# Substitutions in a minibinder against an archaeal HEPN domain-containing protein

Target sequence: MRYEPKENALQRIKDAGEFIDSAEDNLAKGRFKAAIMNAGDAVIAANDAFTVFFIEEKASSDHSEAIAIHKKAGMKINENRLVILKDALDERHLYGYRPVQASKNTAEKDVANAKKFVKWVEEKIK

Starting binder sequence: GEKTVTMGDVPIFYDKENNAVSILAETIRLKSDDFDVTLSDPAVLLDFSEDPENPRVYLVADKEEMELIKDQIDDYSDALLEKALELLNQ

Backbone model:
């Protein structure tokens, strides 16, 4: 876990938006694995925005740290997106480090879920 | 032997938009005849989005605790789901 000042959340959510745009572009061009990786990167950036905003901390090393810090920040507002976060991190790991072919349907689902997560964070940190 | 899951005090969080539930237990104990581990501050995550009758179940804990149980965790999936559904039914 690393300290990071609350005002950085705005830039981190903008970074998440950029990853979403990249994911949508790759999806439209049939680059399904790339779209999945961009979707995962968007979720990571949005999670950082969420946790930085509410508790001025972010994950620094791995998925279990990202989940733990999301849990901590979510306690502040009695709401979380732990399941979506866990799934996105697992998908990013699977397609980032394994010789696994990605389907259009999987990429569409992962990008749609990442967009929902980013939108949820945008609403909470307004 | 029989595998049992025990959970402490458990706030439950619903994500209706994504058909998901997170159970934030103070502790979870995974027990069988030759295995007995208690996890601190874990979470049980249920994902109903692909099959509302057969959710995916995830157990999340500290990295060191997850490494300790990595070879046994799949054997507890049914017990975790059974206990989680019991708690949701209150």
């Amino acid at each position: 876990m690393r300290y990071e000042p609350k005002e950085n959340a705005l830039q981190r959510i903008k970074d998440a938006g950029e990853f979403i745009d990249s994911a949508e572009d790759n999806l439209a061009k049939g680059r399904f694995k790339a779209a999945i990786m961009n979707a995962g990167d968007a979720v990571i950036a949005a999670n950082d925005a969420f946790t930085v905003f509410f508790i001025e901390e972010k994950a620094s090393s791995d998925h279990s740290e990202a989940i733990a810090i999301h849990k901590k920040a979510g306690m502040k507002i009695n709401e979380n997106r732990l399941v979506i976060l866990k799934d996105a991190l697992d998908e990013r790991h699977l397609y980032g480090y394994r010789p696994v072919q990605a389907s259009k349907n999987t990429a569409e689902k992962d990008v749609a879920n990442a967009k929902k997560f980013v939108k949820w964070v945008e609403e909470k940190i307004k | 032997g029989e595998k049992t899951v025990t959970m402490g005090d458990v706030p439950i969080f619903y994500d209706k938009e994504n058909n998901a539930v997170s159970i934030l237990a103070e502790t979870i104990r995974l027990k069988s005849d030759d295995f007995d581990v208690t996890l601190s501050d874990p979470a049980v995550l249920l994902d109903f989005s692909e099959d509302p009758e057969n959710p995916r179940v995830y157990l999340v804990a500290d990295k060191e605790e997850m490494e300790l149980i990595k070879d046994q965790i799949d054997d507890y999936s049914d017990a975790l789901l059974e206990k989680a559904l019991e708690l949701l039914n209150q």

All structures and binding effects here come from computation, not measurement.

## Leu45 to Lys and Asp47 to Lys

Does this candidate gain or lose affinity compared with the starting design?

Prediction: It loses a great deal.

On the binder's fifth strand, Leu45 lies against target Leu82, Val83 and Lys86, and Asp47 touches Val83. With both lysines, no reliable binding mode emerges. Placing charge on a largely nonpolar patch beside a target lysine is probably costly.

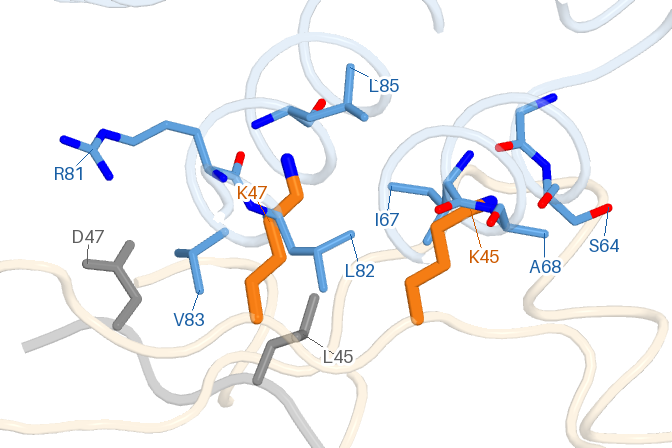
Leu45 to Lys and Asp47 to Lys overlaid on the earlier pose near target Leu82 and Val83, with old side chains gray, new ones orange and target residues blue. Here and below, any dashes link polar atoms that lie close in one sampled model; the discussion ignores those that don't recur across predictions.

## Ala20 to Gly and Asp62 to Pro

What are these substitutions likely to do to binding?

Prediction: Likely enhance it.

Binder Ala20, on the third strand, rests on target Val83, which glycine only grazes. Binder loop position 62 makes no lasting contact either way. Binder Glu17 and Asn18 also lose interactions with target Arg81 or Lys116, so contacts do not explain the gain. Both substitutions carry forward in the running best.

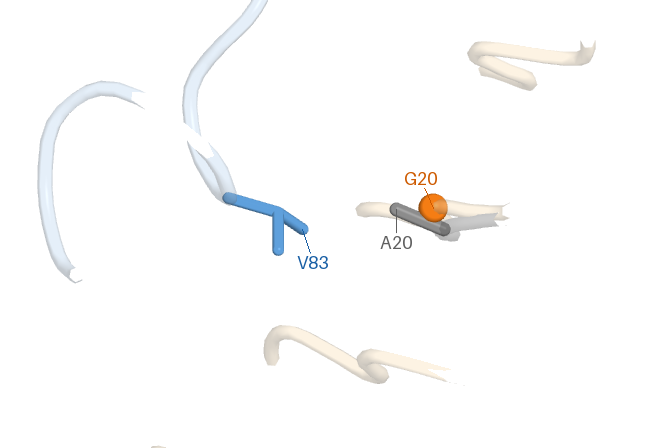
Ala20 to Gly beside target Val83.

## Asp15 to His and Leu24 to Gln

Can you tell whether this pair improves or worsens binding?

Prediction: It worsens it sharply.

Binder Asp15, on the second strand, forms a salt bridge with target Arg81, while Leu24, on the third, leans on target Lys71. The candidate cannot be placed with confidence. Histidine lacks the negative charge and glutamine is more polar than leucine, so either could be responsible.

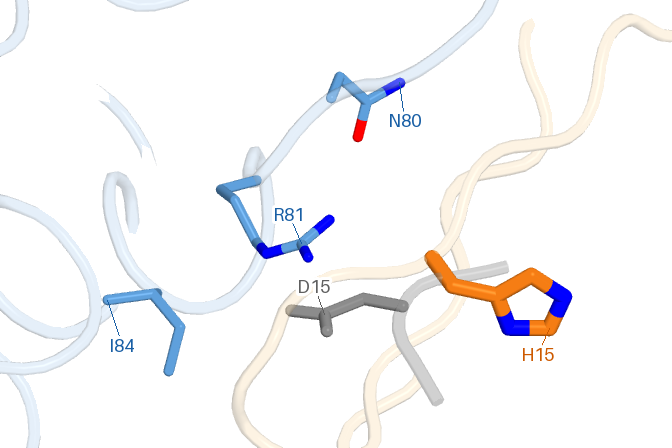
Asp15 to His overlaid on the earlier pose near target Asn80, Arg81 and Ile84.

## Glu17 to Val and Asp41 to Asn

Can I order this candidate without worrying about losing binding?

Prediction: No, binding likely drops steeply.

Binder Asp41, in a loop, pairs with the charge of target Lys71. Asparagine offers hydrogen bonds but no salt bridge. In another loop, Val17 gives up glutamate's faint contact with target Arg81 and Lys116, and binder Asp15 stops packing against Arg81. Weaker charge pairing is a plausible cause.

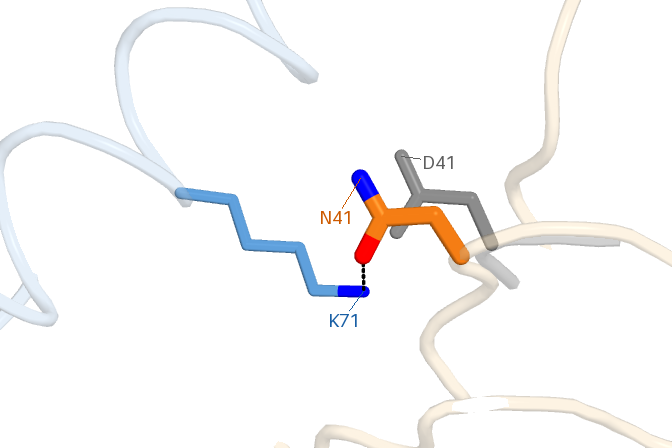
Asp41 to Asn beside target Lys71.

## Asn18 to Gln and Leu24 to Asp

Do these substitutions weaken or strengthen binding?

Prediction: They weaken it greatly.

Binder loop residue 18 keeps its contact with target Ile84 and adds Val83. Binder Asp24 still touches target Lys71 and hydrogen-bonds to Asn80, while binder Phe13 gains target Glu79 and Asn80. These additions do not explain a loss. The cost of burying a polar group at 24 might, which would also fit Gln24.

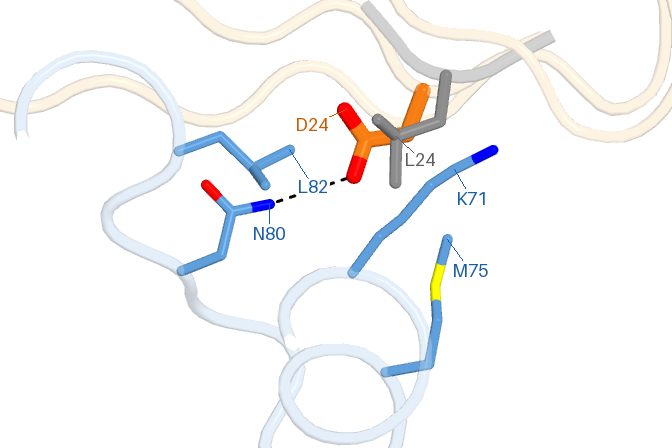
Leu24 to Asp among target Lys71, Met75, Asn80 and Leu82.

## Glu17 to Asp and Lys63 to Arg

Does this pair weaken binding?

Prediction: Yes, it does.

Binder Asp17 forms a salt bridge with target Arg81, which glutamate only brushes. On the binder's first helix, Arg63 keeps lysine's salt bridge to target Asp62 and packs against it too. The contacts look favorable and leave the decline unexplained.

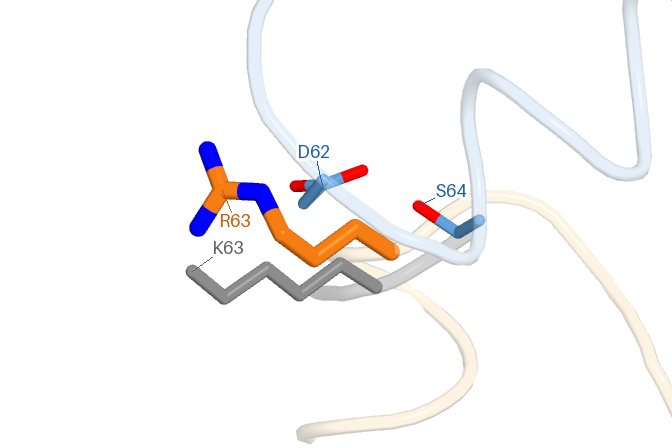
Lys63 to Arg near target Asp62 and Ser64.

## Tyr58 to Glu and Val60 to Asp

Does this candidate gain or lose affinity compared with the running best?

Prediction: Neither; affinity is roughly conserved.

On the binder's sixth strand, Tyr58 lies against target Lys86 and hydrogen-bonds to Asp87. Glu58 instead forms a salt bridge with Lys86, but sits near the target's acidic Asp87 and Asp90. Binder Asp60 keeps valine's contact with target Ile67 and loses Lys86. Gains and costs may cancel, and the pair is not kept.

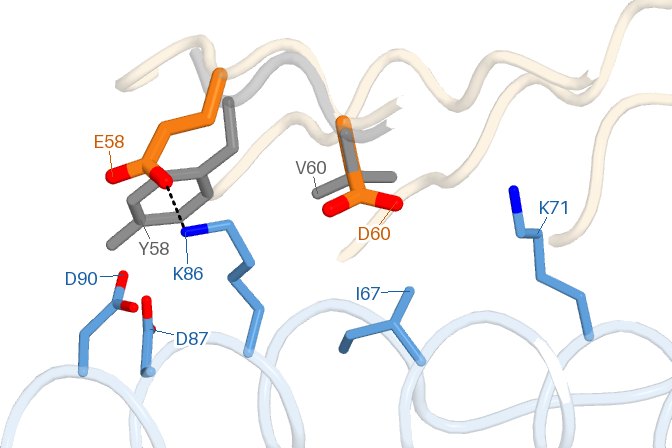
Tyr58 to Glu and Val60 to Asp near target Ile67, Lys86, Asp87 and Asp90.

## Asp15 to Gly and Pro42 to Ile

What is this pair likely to do to binding?

Prediction: Likely diminish it severely.

Glycine removes the binder side chain that pairs with target Arg81. Isoleucine replaces a rigid loop proline whose backbone hydrogen-bonds to target Lys71. No dependable complex is found. As with His15, the missing salt bridge is a suspect, though the loop could also suffer.

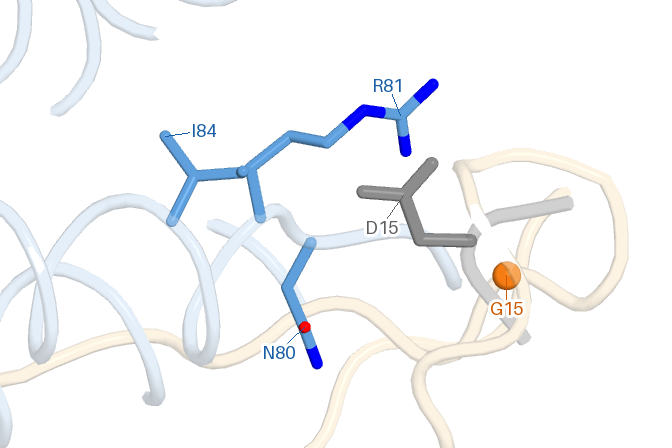
Asp15 to Gly overlaid on the earlier pose near target Asn80, Arg81 and Ile84.

## Ser22 to Val and Lys63 to Asp

Can you tell whether these substitutions improve or worsen binding?

Prediction: They worsen it considerably.

Binder Ser22, on the third strand, hydrogen-bonds to target Asn80 and touches Leu82. Valine is bulkier and has no hydroxyl. Binder Asp63 reverses the charge that pairs with target Asp62. The candidate's placement is uncertain, and the two effects cannot be separated here.

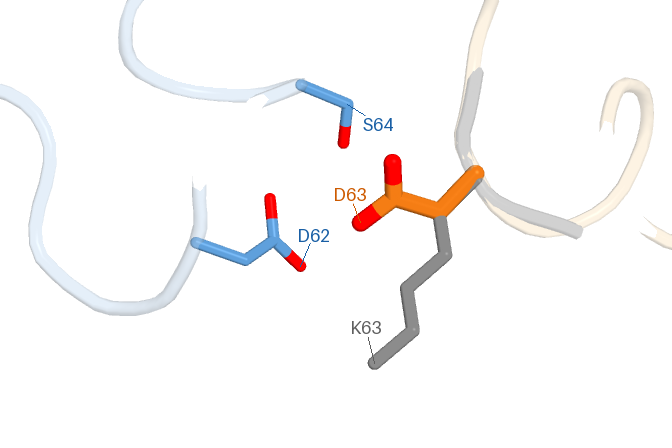
Lys63 to Asp overlaid on the earlier pose near target Asp62 and Ser64.

## Asp15 to Glu and Glu17 to Asp

Can I order this pair without risking binding?

Prediction: No, binding likely falls a long way.

Both charges are preserved, yet binder Glu15 only skims target Glu79 and Arg81, losing the salt bridge. Binder Asp17 just grazes target Lys116, and binder Val60 loses target Lys86. Side-chain length may matter as well as charge at position 15.

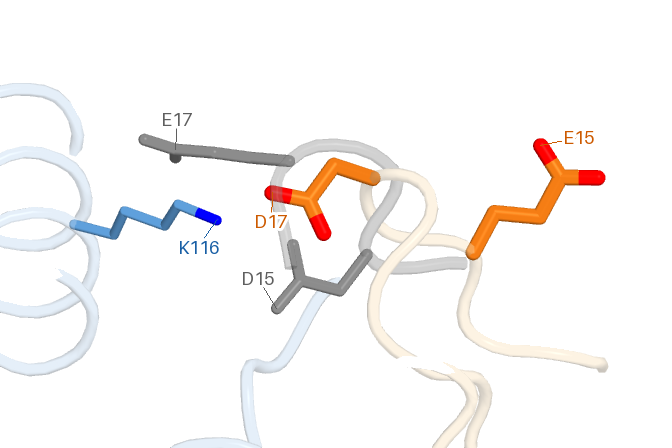
Asp15 to Glu and Glu17 to Asp, with the old binder overlaid on the new pose, near target Lys116.

## Glu17 to Asp and Leu45 to Asn

Does this candidate weaken or strengthen binding?

Prediction: It weakens it drastically.

Binder Glu17 makes only marginal contact, whereas Leu45 covers target Leu82, Val83 and Lys86. The candidate finds no convincing pose. Asparagine probably suits that nonpolar patch poorly, although Asp17 has also appeared only in candidates that fare worse.

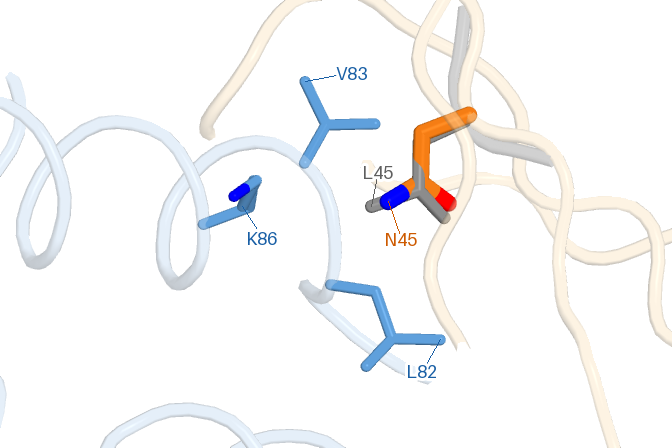
Leu45 to Asn overlaid on the earlier pose near target Leu82, Val83 and Lys86.

## Phe13 to Gln and Arg56 to Glu

Do these substitutions weaken binding?

Prediction: Yes, by a wide margin.

Binder Phe13, on the second strand, sets its ring against target Met75 and Asn78. Arg56, on the sixth, forms a salt bridge with target Asp87. No trustworthy complex results. Losing the ring, facing an acid toward Asp87, or both could account for this.

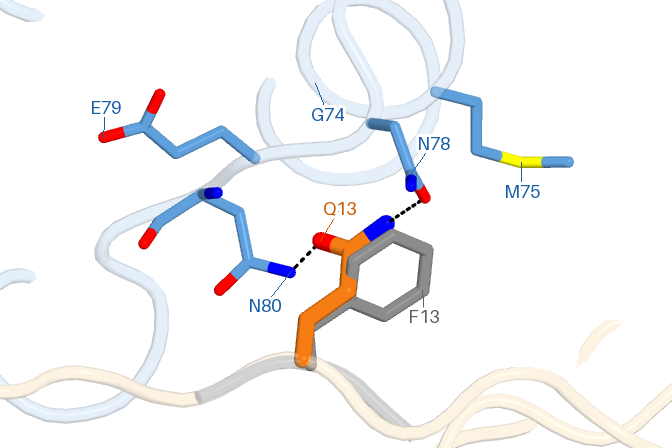
Phe13 to Gln near target Met75, Asn78, Glu79 and Asn80.

## Arg56 to Tyr and Lys63 to Arg

Does this candidate gain or lose affinity relative to the running best?

Prediction: Neither; it stays about level.

Binder Tyr56 gives up the salt bridge to target Asp87 and makes no lasting contact, while Arg63 preserves the bridge to target Asp62. The Asp87 pairing thus appears dispensable, at least alongside Arg63. The running best is unchanged.

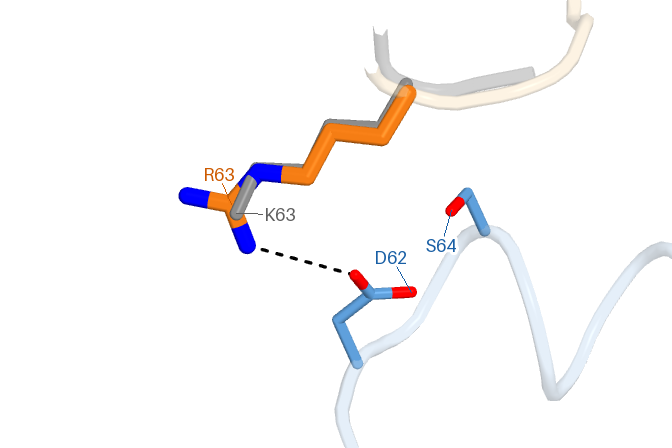
Lys63 to Arg beside target Asp62 and Ser64.

## Pro11 to Gln and Lys63 to Glu

What are these substitutions likely to do to binding?

Prediction: Likely enhance it.

On the binder's second strand, Gln11 lightly touches target Met75, where proline has no stable contact. Binder Glu63 trades the salt bridge to target Asp62 for a nearby like charge. Contacts do not explain the gain, but that bridge seems inessential, which shifts suspicion for the earlier Asp63 result toward Val22. Both substitutions join the running best.

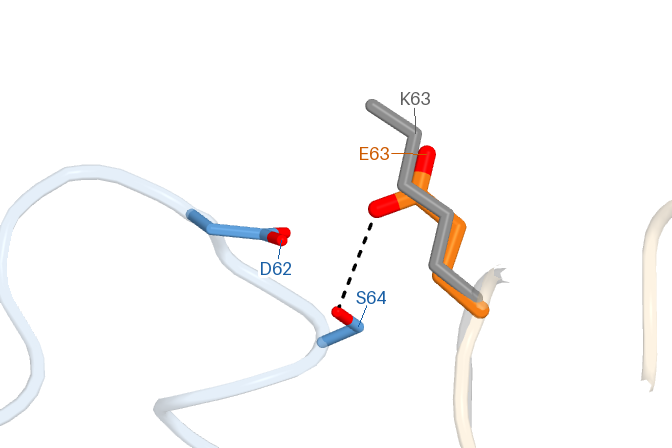
Lys63 to Glu near target Asp62 and Ser64.

## Leu45 to Phe and Glu63 to Ser

Can you tell whether this pair improves or worsens binding?

Prediction: It worsens it greatly.

Binder Ser63 removes the like charge beside target Asp62, and Phe45 keeps a hydrophobic side chain facing target Leu82, Val83 and Lys86. Even so, no credible binding mode appears. The ring may be too large for the space leucine fills.

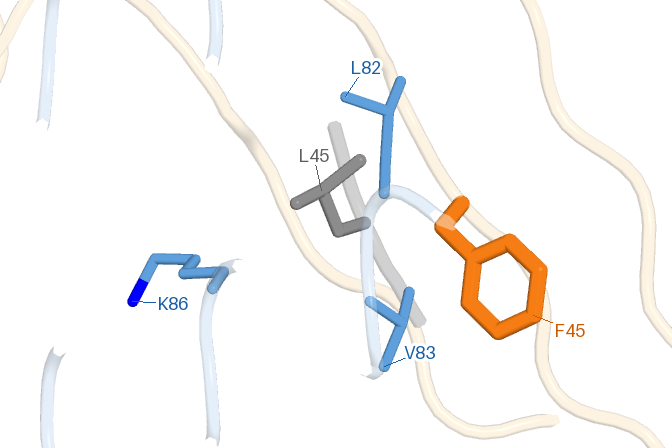
Leu45 to Phe near target Leu82, Val83 and Lys86.

## Glu17 to Phe and Tyr58 to Met

Can I order this candidate and count on keeping binding?

Prediction: No, binding likely drops.

Binder Phe17, like glutamate, scarcely reaches target Arg81 and Lys116. Binder Met58 still lies against target Lys86 but loses the hydrogen bond to Asp87. Unlike Glu58, it offers no salt bridge in exchange, which may explain the decline, though Phe17 could contribute.

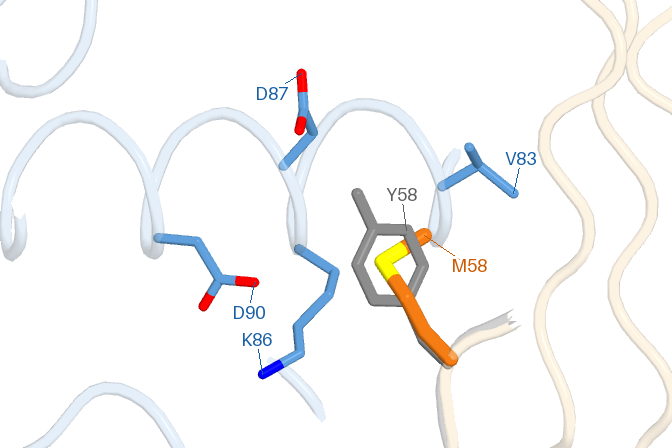
Tyr58 to Met near target Val83, Lys86, Asp87 and Asp90.

## Tyr14 to Val and Glu26 to Lys

Does this pair weaken or strengthen binding?

Prediction: Neither; it is about steady.

These binder positions, on the second and third strands, make no lasting target contact before or after, which probably explains the tolerance. Binder Glu17 gains a salt bridge to target Arg81 without evident benefit. Neither substitution is kept.

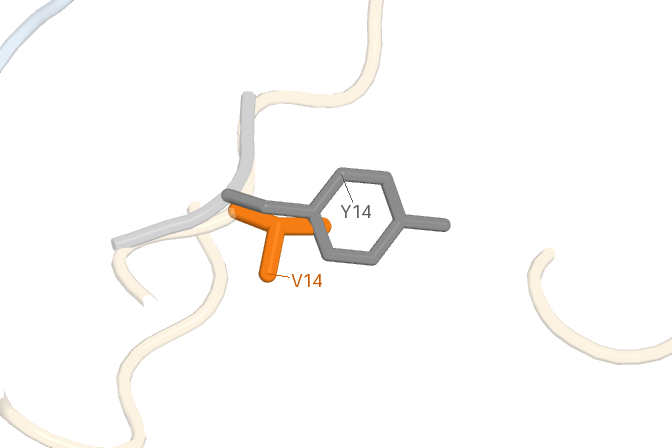
Tyr14 to Val, with no target residue near enough to draw.

## Phe13 to Arg and Leu45 to Ile

Do these substitutions weaken binding?

Prediction: Yes, severely.

Binder Arg13 puts a charge where the ring meets target Met75 and Asn78. Ile45 matches leucine's size but branches nearer the backbone, and may fit target Leu82 and Val83 less well. The complex cannot be modelled reliably, and either substitution could be the cause.

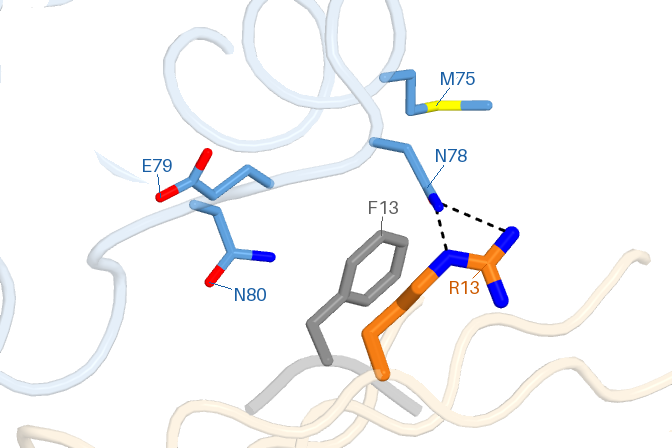
Phe13 to Arg near target Met75, Asn78, Glu79 and Asn80.

## The best design overall

The best design carries Pro11 to Gln, Ala20 to Gly, Asp62 to Pro and Lys63 to Glu. Its interface is confidently modelled, and it is predicted to bind far better than the starting design.

Final binder sequence: GEKTVTMGDVQIFYDKENNGVSILAETIRLKSDDFDVTLSDPAVLLDFSEDPENPRVYLVAPEEEMELIKDQIDDYSDALLEKALELLNQ

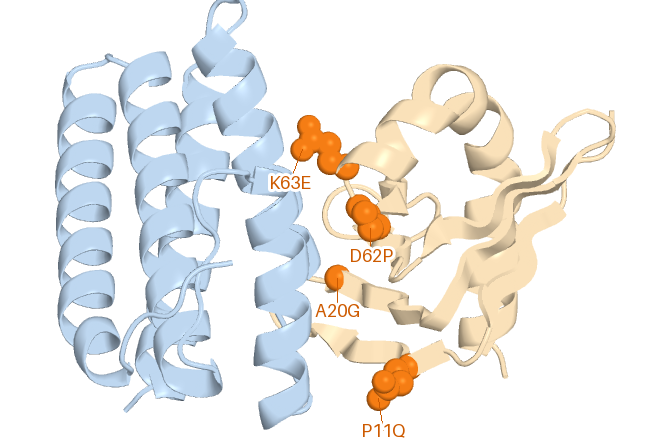
The final complex, with the target pale blue, the binder pale orange and side chains that differ from the start as orange spheres.

## What this target wants from a binder

Because every candidate pairs two substitutions, preferences at single positions are inferences. The predictions favor nonpolar packing from the binder's strands: Leu45 against target Leu82, Val83 and Lys86, Phe13 against target Met75 and Asn78, and Leu24 against target Lys71. Leucine's shape seems important at 45, since candidates with Lys, Asn, Phe or Ile there all lose a reliable pose.

Around these, the predictions favor short polar side chains: binder Asp15 for target Arg81, Asp41 for target Lys71, and Ser22 for target Asn80. Binder position 58 seems to benefit from a polar interaction with target Lys86 or Asp87. The salt bridges from binder positions 56 and 63 look expendable, and positions 14 and 26 appear tolerant.

The predictions favor keeping Gly20 with Pro62 and Gln11 with Glu63, although contacts explain neither gain. They argue against polar or charged replacements at binder positions 13, 24 and 45, against removing or lengthening the acid at 15, and against assuming that added contacts raise predicted affinity.